# Replacements in a nanobody against a CinA family protein

The target is a CinA family protein from a Chloroflexota bacterium.

Target sequence: MPPDPEIFALAQQVGERLRRQGRSLAVAESCTGGLLGGALTDVPGSSAYFLGGVISYADRVKVEQLQVPEGTLHRHGAVSEETAAAMASGVRRLLRADIGVSITGVSGPDAEGTKPVGLTFIGIAAPTLDISNARMALKRRSRGPTGPPASGGGESIKPSSRGGGESVLTHRFQWTGDRWDNRRRSVIAALELLVQTLGAWH

Starting nanobody, numbered sequentially along its chain: EVQLVESGGGLVQPGGSLTLSCAASGFTSRFYSSAWYRQAPGKKRELVAAIGLRDKTYYMDSVKGRFTISRDNAKNSVYLQMNSLRAEDTAVYYCARRSLEIVGLISWGQGTLVTVSS

Predicted structure:
Amino acid sequence: MPPDPEIFALAQQVGERLRRQGRSLAVAESCTGGLLGGALTDVPGSSAYFLGGVISYADRVKVEQLQVPEGTLHRHGAVSEETAAAMASGVRRLLRADIGVSITGVSGPDAEGTKPVGLTFIGIAAPTLDISNARMALKRRSRGPTGPPASGGGESIKPSSRGGGESVLTHRFQWTGDRWDNRRRSVIAALELLVQTLGAWH
Amino acid sequence: EVQLVESGGGLVQPGGSLTLSCAASGFTSRFYSSAWYRQAPGKKRELVAAIGLRDKTYYMDSVKGRFTISRDNAKNSVYLQMNSLRAEDTAVYYCARRSLEIVGLISWGQGTLVTVSS
Repeated sequence: MPPDPEIFALAQQVGERLRRQGRSLAVAESCTGGLLGGALTDVPGSSAYFLGGVISYADRVKVEQLQVPEGTLHRHGAVSEETAAAMASGVRRLLRADIGVSITGVSGPDAEGTKPVGLTFIGIAAPTLDISNARMALKRRSRGPTGPPASGGGESIKPSSRGGGESVLTHRFQWTGDRWDNRRRSVIAALELLVQTLGAWH
Repeated sequence: EVQLVESGGGLVQPGGSLTLSCAASGFTSRFYSSAWYRQAPGKKRELVAAIGLRDKTYYMDSVKGRFTISRDNAKNSVYLQMNSLRAEDTAVYYCARRSLEIVGLISWGQGTLVTVSS
């Protein structure tokens, strides 16, 4: 299938920055089912920086492959800031990538308990200094009126449970489309956050 | 559909001990995490302890060192040993089973009351 032009352009920008910086990327997907990995591999030459990922659709895969703590799933559920952070850190560790990115969300049509359709969290795990620089760059941009199309896209930085100079930047989104639109928006948001995050690293 | 039945609740003095049991019957997913939750009057239900794959355990901070979760797969049962009980442990305790395969599926028991009298 031909790539979505907006997604392809973003994936190209991500690849350009990863190649320039000599950094590798791994992905952990849930609701997007492999669409983020697909978007990244649509770019010719992506083998230079993209290592692969895990489609952790069932919670067992999150636990066994990404080492998401079961306490986190019990307390916060699979669609949460905390689970997104653990997924990003887990895939980064699993694949020995410089950067791990995660997506977990409620695509629809049904809500997940008290969590509404369209609620989505994206995590980016990387060295603490790089995450700190990305946060400062995002703060400068957020002083303007523009932002992601989501309802206020809150961000958070969480220390890695492993220590060792890793931190995880998380963002919350609330999409308002149908299942397919929410999945598409999640891929776009992940790529946009990566472009912004990598841009802040020089 | 799995049915969970709690037992072992009751009245106990501060500093005392109590063992809660949760017996499961019926169909369940192959992979699941078992947990004890509690809900005090006027408060939200909160996770107390969980036991999951390879018997990994998790505890809320206020019960660490006092409570122990365990299971007996042959009896399809999960236990919560509660020691050094405090008044603030007074709550209805619920056994829960979270599927690790079916998204959003959590099965609940009806609850058992634990009262720690001062």

All structures and effects on binding described here are computed predictions, not measurements.

## Round 1: Phe31Tyr and Ser34Leu

Both replacements lie in the binder's CDR1, adding a hydroxyl at 31 and hydrophobic bulk at 34. The starting design, the first parent, has no reliable placement on the target, so its contacts are unknown.

In predicted binding, the variant is impaired. It cannot be placed reliably either, which leaves the cause open, and the parent is kept.

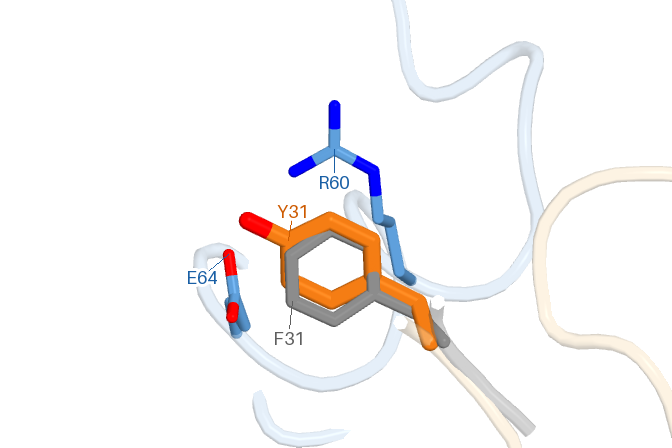
Phe31Tyr, with the old side chain in gray, the new one in orange, and target Arg60 and Glu64 in blue. Dashes in these pictures mark polar contacts in a single prediction; some don't hold up in repeat predictions, and the text doesn't count them.

## Round 2: Phe31Gln and Glu101Trp

This pair takes an aromatic ring out of CDR1 and puts one in place of a CDR3 acid. The old residues' partners are again unknown.

According to the structural model, the pair decreases binding. The variant's placement is uncertain and neither replacement can be singled out, so both are dropped.

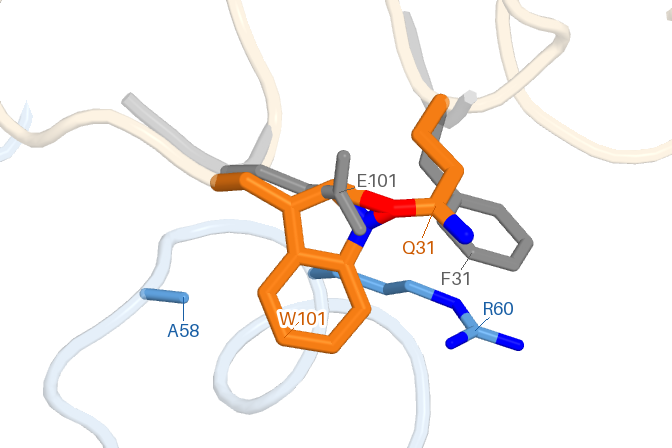
Phe31Gln and Glu101Trp, with target Ala58 and Arg60.

## Round 3: Tyr58Glu

In CDR2, a smaller, acidic side chain replaces Tyr58, whose contacts cannot be assigned.

Owing to Tyr58Glu, the modelled complex strengthens. The binder now takes a defined position, with Glu58 hydrogen bonding to the backbone of target Glu70 and Gly71. A flexible side chain may fit the start of this target helix better than a bulky ring. This variant becomes the parent.

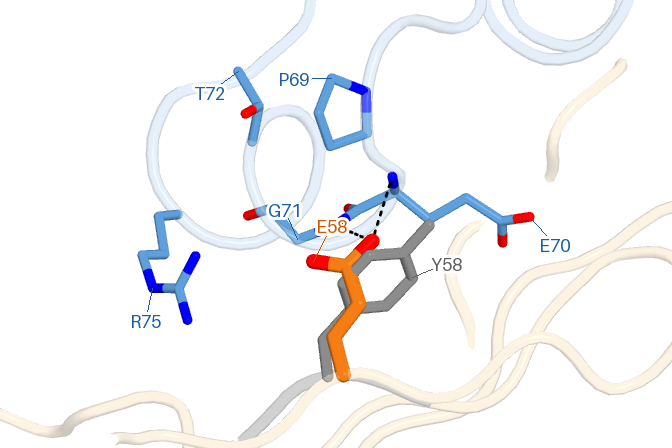
Tyr58Glu, with target Pro69, Glu70, Gly71 and Arg75.

## Round 4: Arg98Leu and Glu101Thr

Two CDR3 charges are removed. Binder Arg98 forms a salt bridge with target Asp59 and rests against Leu73, while binder Glu101 pairs with target Arg60.

When you put both replacements into the binder, predicted affinity falls. Leu98 lies against target Leu73 and His74, and Thr101 only grazes target Ala58. Both salt bridges disappear, as does the hydrogen bond from binder Tyr37 to the target's His74 backbone. Lost charge pairing is the likely cost, though each replacement's share is unknown. The parent stays.

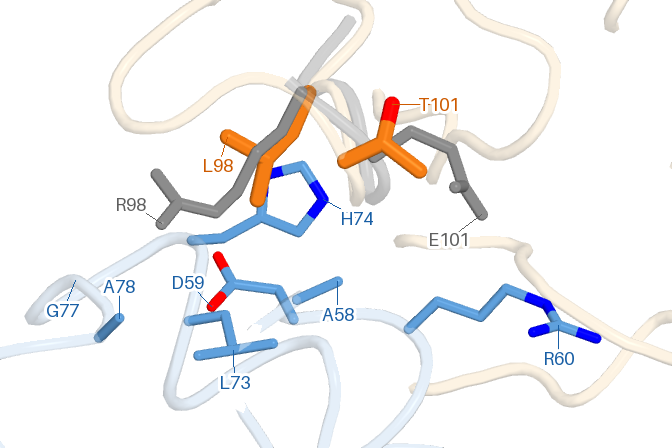
Arg98Leu and Glu101Thr, with target Ala58, Asp59, Arg60, Leu73 and His74.

## Round 5: Val103Lys

Val103 in CDR3 sits against Glu112 in a target loop, and lysine puts a longer, positive side chain there.

With Val103Lys under evaluation, the result is a tighter predicted binder than the parent. Lys103 lies along target Tyr57 and hydrogen bonds to its backbone. This added reach seems to outweigh the nearby like charge of target Lys62. The replacement is carried forward with Glu58.

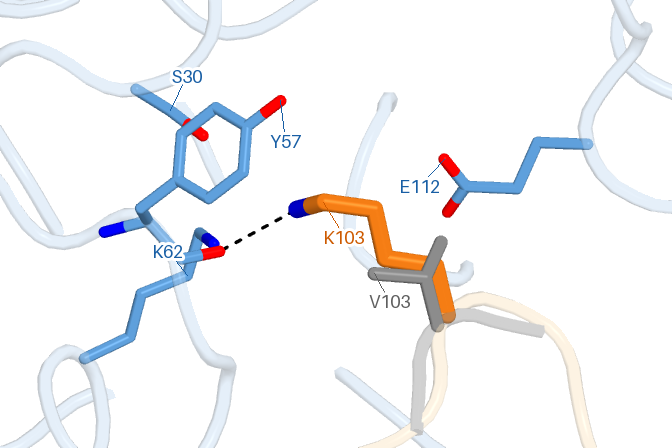
Val103Lys, with target Ser30, Tyr57, Lys62 and Glu112.

## Round 6: Glu58Lys

This replacement reverses the charge of binder Glu58, which in the current parent hydrogen bonds to the backbone of target Gly71.

One would expect the Glu58Lys variant to bind far more weakly than the parent. It no longer has a dependable position on the target. The start of a helix generally disfavors positive charge, and target Arg75 is nearby, so repulsion is a plausible cause. Glu58 remains.

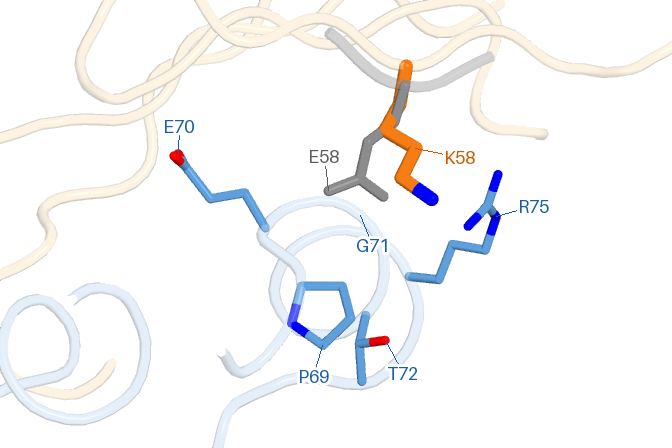
Glu58Lys, with target Glu70, Gly71 and Arg75.

## Round 7: Glu58Val

The same glutamate, bonded to the target's Gly71 backbone, now gives way to a small hydrophobic residue.

As far as computed binding goes, the variant is essentially unchanged. Val58 rests on target Gly71, and binder Ala50 gains contact with target His74. Packing apparently makes up for the hydrogen bond, so a negative charge is not essential here. With no clear gain, the parent keeps Glu58.

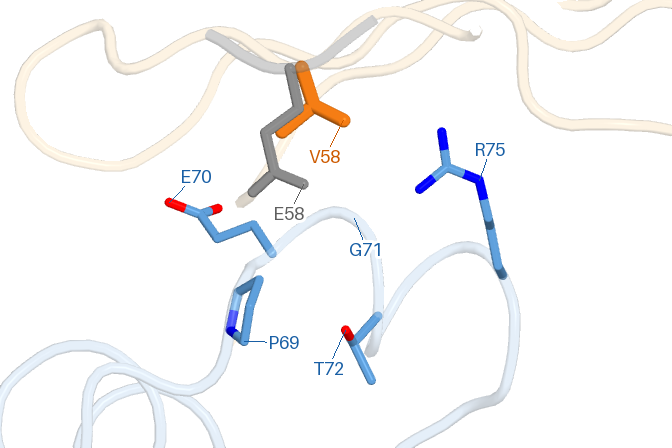
Glu58Val, with target Pro69, Glu70 and Gly71.

## Round 8: Leu100Glu

An acid replaces CDR3 Leu100, which nestles against target Asp59 and Arg60 and forms main-chain hydrogen bonds with their backbone.

The structural model indicates that Leu100Glu greatly decreases binding. Glu100 still touches both residues and bonds to their backbone, but it brings a negative charge close to Asp59. Binder Leu53 gains contact with target Arg60 while losing its backbone hydrogen bond to target Glu70. Repulsion at a site suited to a hydrophobic side chain probably explains the drop. Leu100 stays.

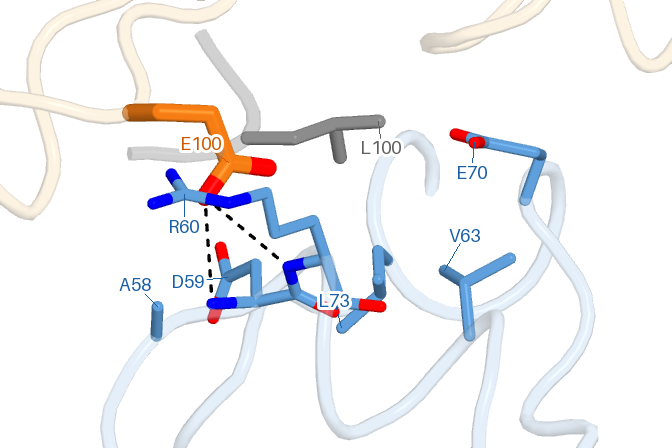
Leu100Glu, with target Asp59, Arg60, Val63, Glu70 and Leu73.

## Round 9: Phe31Leu

Binder Phe31 leans on target Arg60. Leucine is also hydrophobic but has no ring.

With Phe31Leu, the complex is predicted to weaken. Leu31 still meets Arg60, so the partner is the same. A flat aromatic face may simply suit the arginine's charged group better than a branched chain does. Phe31 is retained.

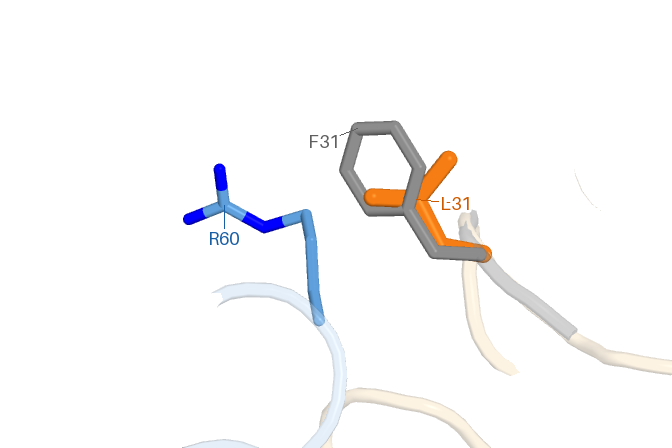
Phe31Leu, with target Arg60.

## Round 10: Ser99Lys

Ser99 in CDR3, which only brushes target Asp59, becomes a long, positive lysine.

When you introduce Ser99Lys, computed affinity falls sharply. Lys99 forms no salt bridge with Asp59 and hardly contacts it. Binder Leu100 loses its packing and backbone bond with that aspartate, and binder Lys103 trades its bond to target Tyr57 for a salt bridge with target Glu112. The larger residue probably distorts CDR3, and the parent is kept.

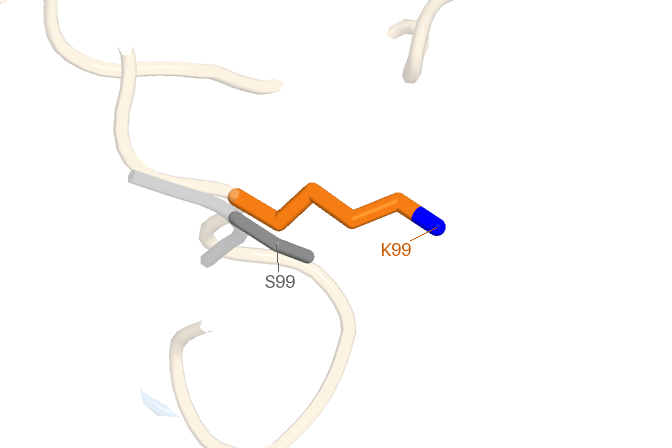
Ser99Lys, with no target residue near enough to be drawn.

## Round 11: Leu53Val and Gly104Tyr

Leu53 in CDR2 is shortened and Gly104 in CDR3 gains a ring. The leucine covers target Val63 and Glu64 and bonds through its backbone to target Glu70, while the glycine just reaches target Glu112.

Evaluated together, these replacements give a looser predicted binder than the parent. Val53 keeps Glu64 and Glu70 but loses Val63, and Tyr104 lies against Glu112. Binder Gly52 and Glu58 gain contacts with target Glu70 and Pro69, respectively, while binder Lys103 moves away from target Lys62 and loses its bond to Tyr57. Either lost packing or a shifted CDR3 could be responsible. Neither replacement is kept.

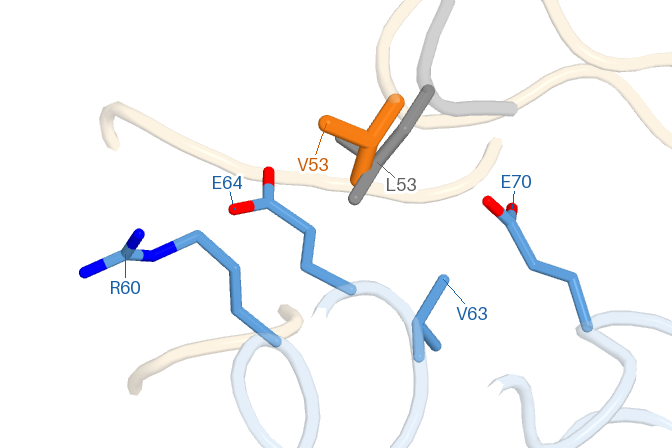
Leu53Val, with target Arg60, Val63, Glu64 and Glu70.

## Round 12: Leu53Gly

Here binder Leu53 changes alone, giving up the side chain that covers target Val63 and Glu64.

Compared with the parent, this variant is expected to bind more weakly. Gly53 makes only a glancing contact with target Glu70. Binder Gly52 takes over the backbone bond to that residue and binder Glu58 meets target Pro69, but these apparently cannot replace leucine's packing against the helix. Leu53 remains.

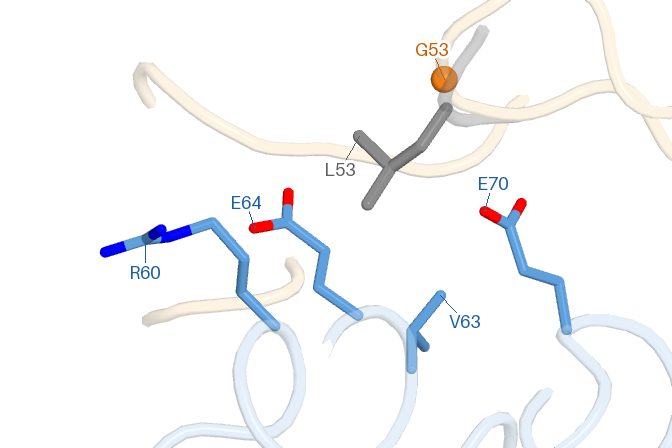
Leu53Gly, with target Val63, Glu64 and Glu70.

## Round 13: Ser33Tyr

Ser33 in CDR1 touches and hydrogen bonds to target Glu70 and His74. Tyrosine carries its hydroxyl much farther out.

As a result of Ser33Tyr, the modelled complex weakens. Tyr33 contacts target Glu70, Gly71 and His74 without either hydrogen bond. Binder Leu53, Leu105 and Ile106 gain contacts, but in the framework Tyr37 loses its bond to the target's His74 backbone and Leu47 leaves target His74 and Arg75. The ring probably wedges this region apart, so Ser33 stays.

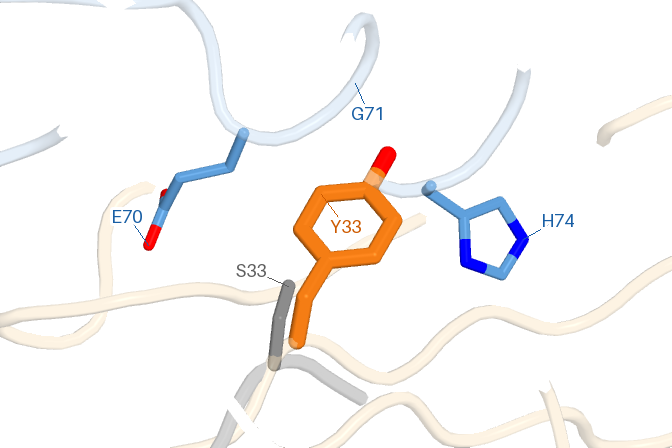
Ser33Tyr, with target Glu70, Gly71 and His74.

## Round 14: Ser34Phe

A large aromatic residue replaces Ser34 in CDR1, which has only marginal contact with target His74.

In terms of predicted binding, the variant is severely impaired. Phe34 is just as marginal to His74, so the contacts do not explain the result. The ring might crowd the nanobody's own fold. The parent is unchanged.

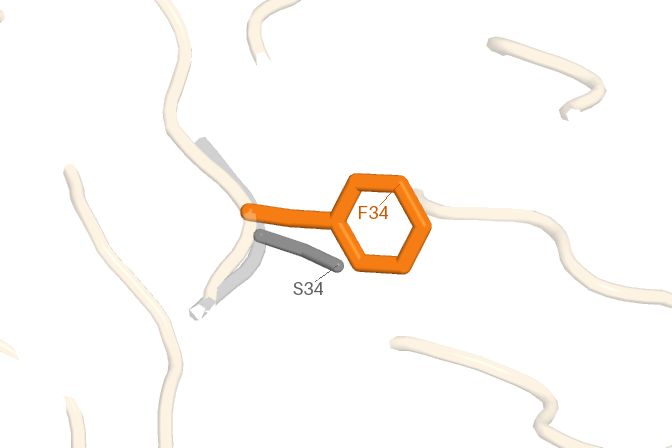
Ser34Phe, with no target residue within drawing range.

## Round 15: Gly104Lys

Binder Gly104, in faint contact with target Glu112, receives a positive side chain.

According to the model, Gly104Lys strongly decreases binding. Lys104 rests on Glu112 and hydrogen bonds to the backbone of target Ala111, gains that do not account for the outcome. CDR3 may need glycine's small size or backbone freedom, which would also fit the Tyr104 variant. Gly104 is kept.

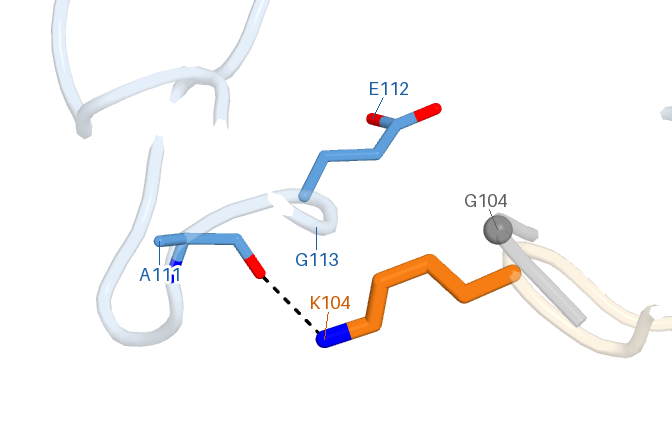
Gly104Lys, with target Ala111, Glu112 and Gly113.

## Round 16: Ser34Asp and Arg54Lys

Binder Ser34, which skims target His74, becomes an acid. Arg54 in CDR2, with no consistent target partner, becomes another basic residue.

The pair under evaluation yields a tighter predicted binder than the parent. Asp34 still only skims His74 and Lys54 finds no lasting partner, so direct contacts offer no explanation. An effect on loop shape or overall charge is possible, and neither replacement can take the credit alone. Both enter the parent.

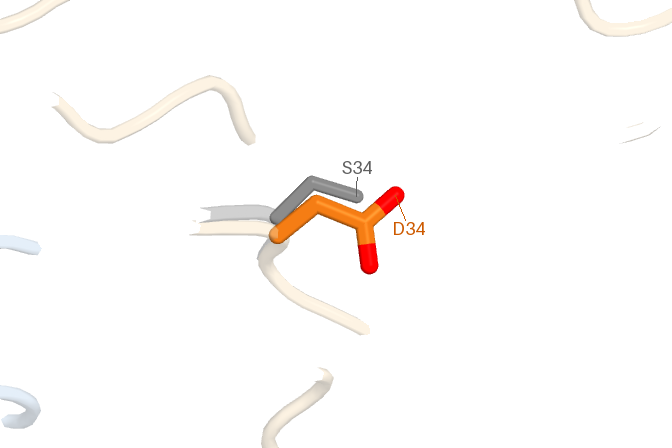
Ser34Asp, with no target residue close enough to show.

## Round 17: Leu100Asp

Aspartate replaces binder Leu100, which still lies against target Asp59 and Arg60 and bonds to them backbone to backbone.

One would expect this variant to bind much more weakly than the parent. Asp100 touches both residues but loses the hydrogen bonds and places its charge near Asp59. Binder Glu58 gains packing against target Pro69 and Glu70. As with glutamate at 100, repulsion is the likely problem, and leucine stays.

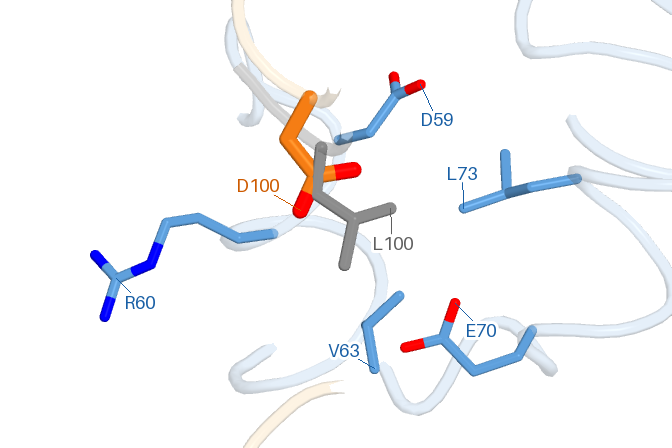
Leu100Asp, with target Asp59, Arg60, Val63, Glu70 and Leu73.

## Round 18: Ser33Glu

Binder Ser33, hydrogen bonded to target Glu70 and His74 and tucked against the histidine, becomes a longer, acidic residue.

Binding-wise, the Ser33Glu variant is predicted to be greatly impaired. No reliable arrangement of the complex emerges, so new contacts cannot be read. Extra bulk and a like charge beside target Glu70 are plausible causes. The parent keeps Ser33.

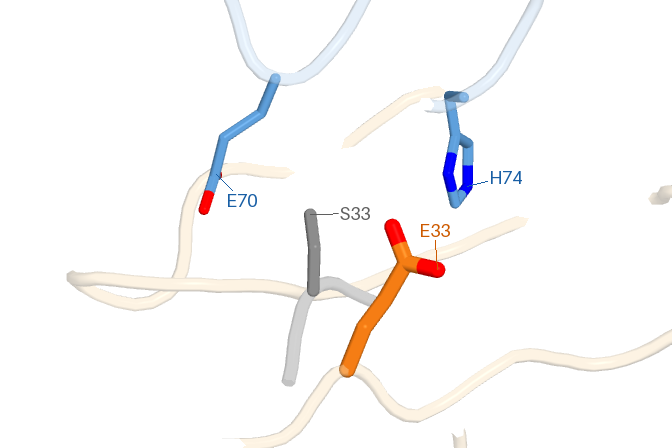
Ser33Glu, with target Glu70 and His74.

## The final design: Ser34Asp, Arg54Lys, Tyr58Glu and Val103Lys

The best design is the variant from round 16. It ranks far above the start in predicted binding, and its interface is modelled with moderate confidence.

Final sequence: EVQLVESGGGLVQPGGSLTLSCAASGFTSRFYSDAWYRQAPGKKRELVAAIGLKDKTEYMDSVKGRFTISRDNAKNSVYLQMNSLRAEDTAVYYCARRSLEIKGLISWGQGTLVTVSS

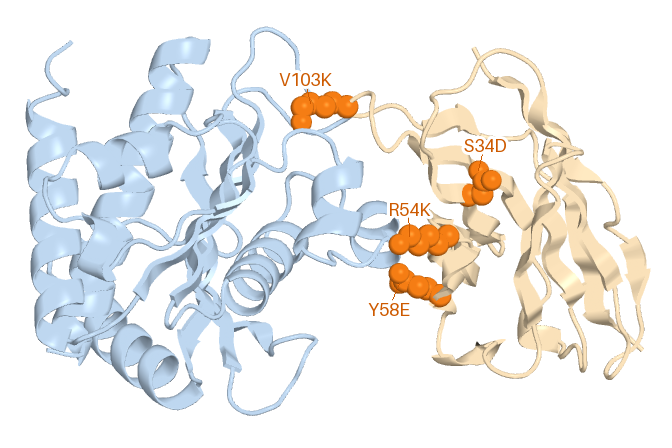
The final complex, with the target in pale blue, the binder in pale orange, and side chains that differ from the start as orange spheres.

## What this target wants from a binder

Along the target helix from Asp59 to Glu64, the predictions favor an aromatic ring at binder position 31 and leucines at 53 and 100. Binder Arg98 adds a salt bridge to target Asp59, although its value is tested only together with Glu101.

Around target Glu70 to Arg75, they favor a small hydrogen-bonding serine at 33, which appears to leave room for framework Tyr37 and Leu47. Position 58 does about equally well with glutamate or valine, and less well with tyrosine. At 103, a lysine that reaches the target's Tyr57 backbone is preferred to valine. Binder Asp34 and Lys54 are favored as a pair, for reasons the contacts do not reveal.

The predictions weigh most heavily against acids at 33 and 100, lysine at 58, and large side chains at 34, 99 and 104, even though those last three positions hardly meet the target.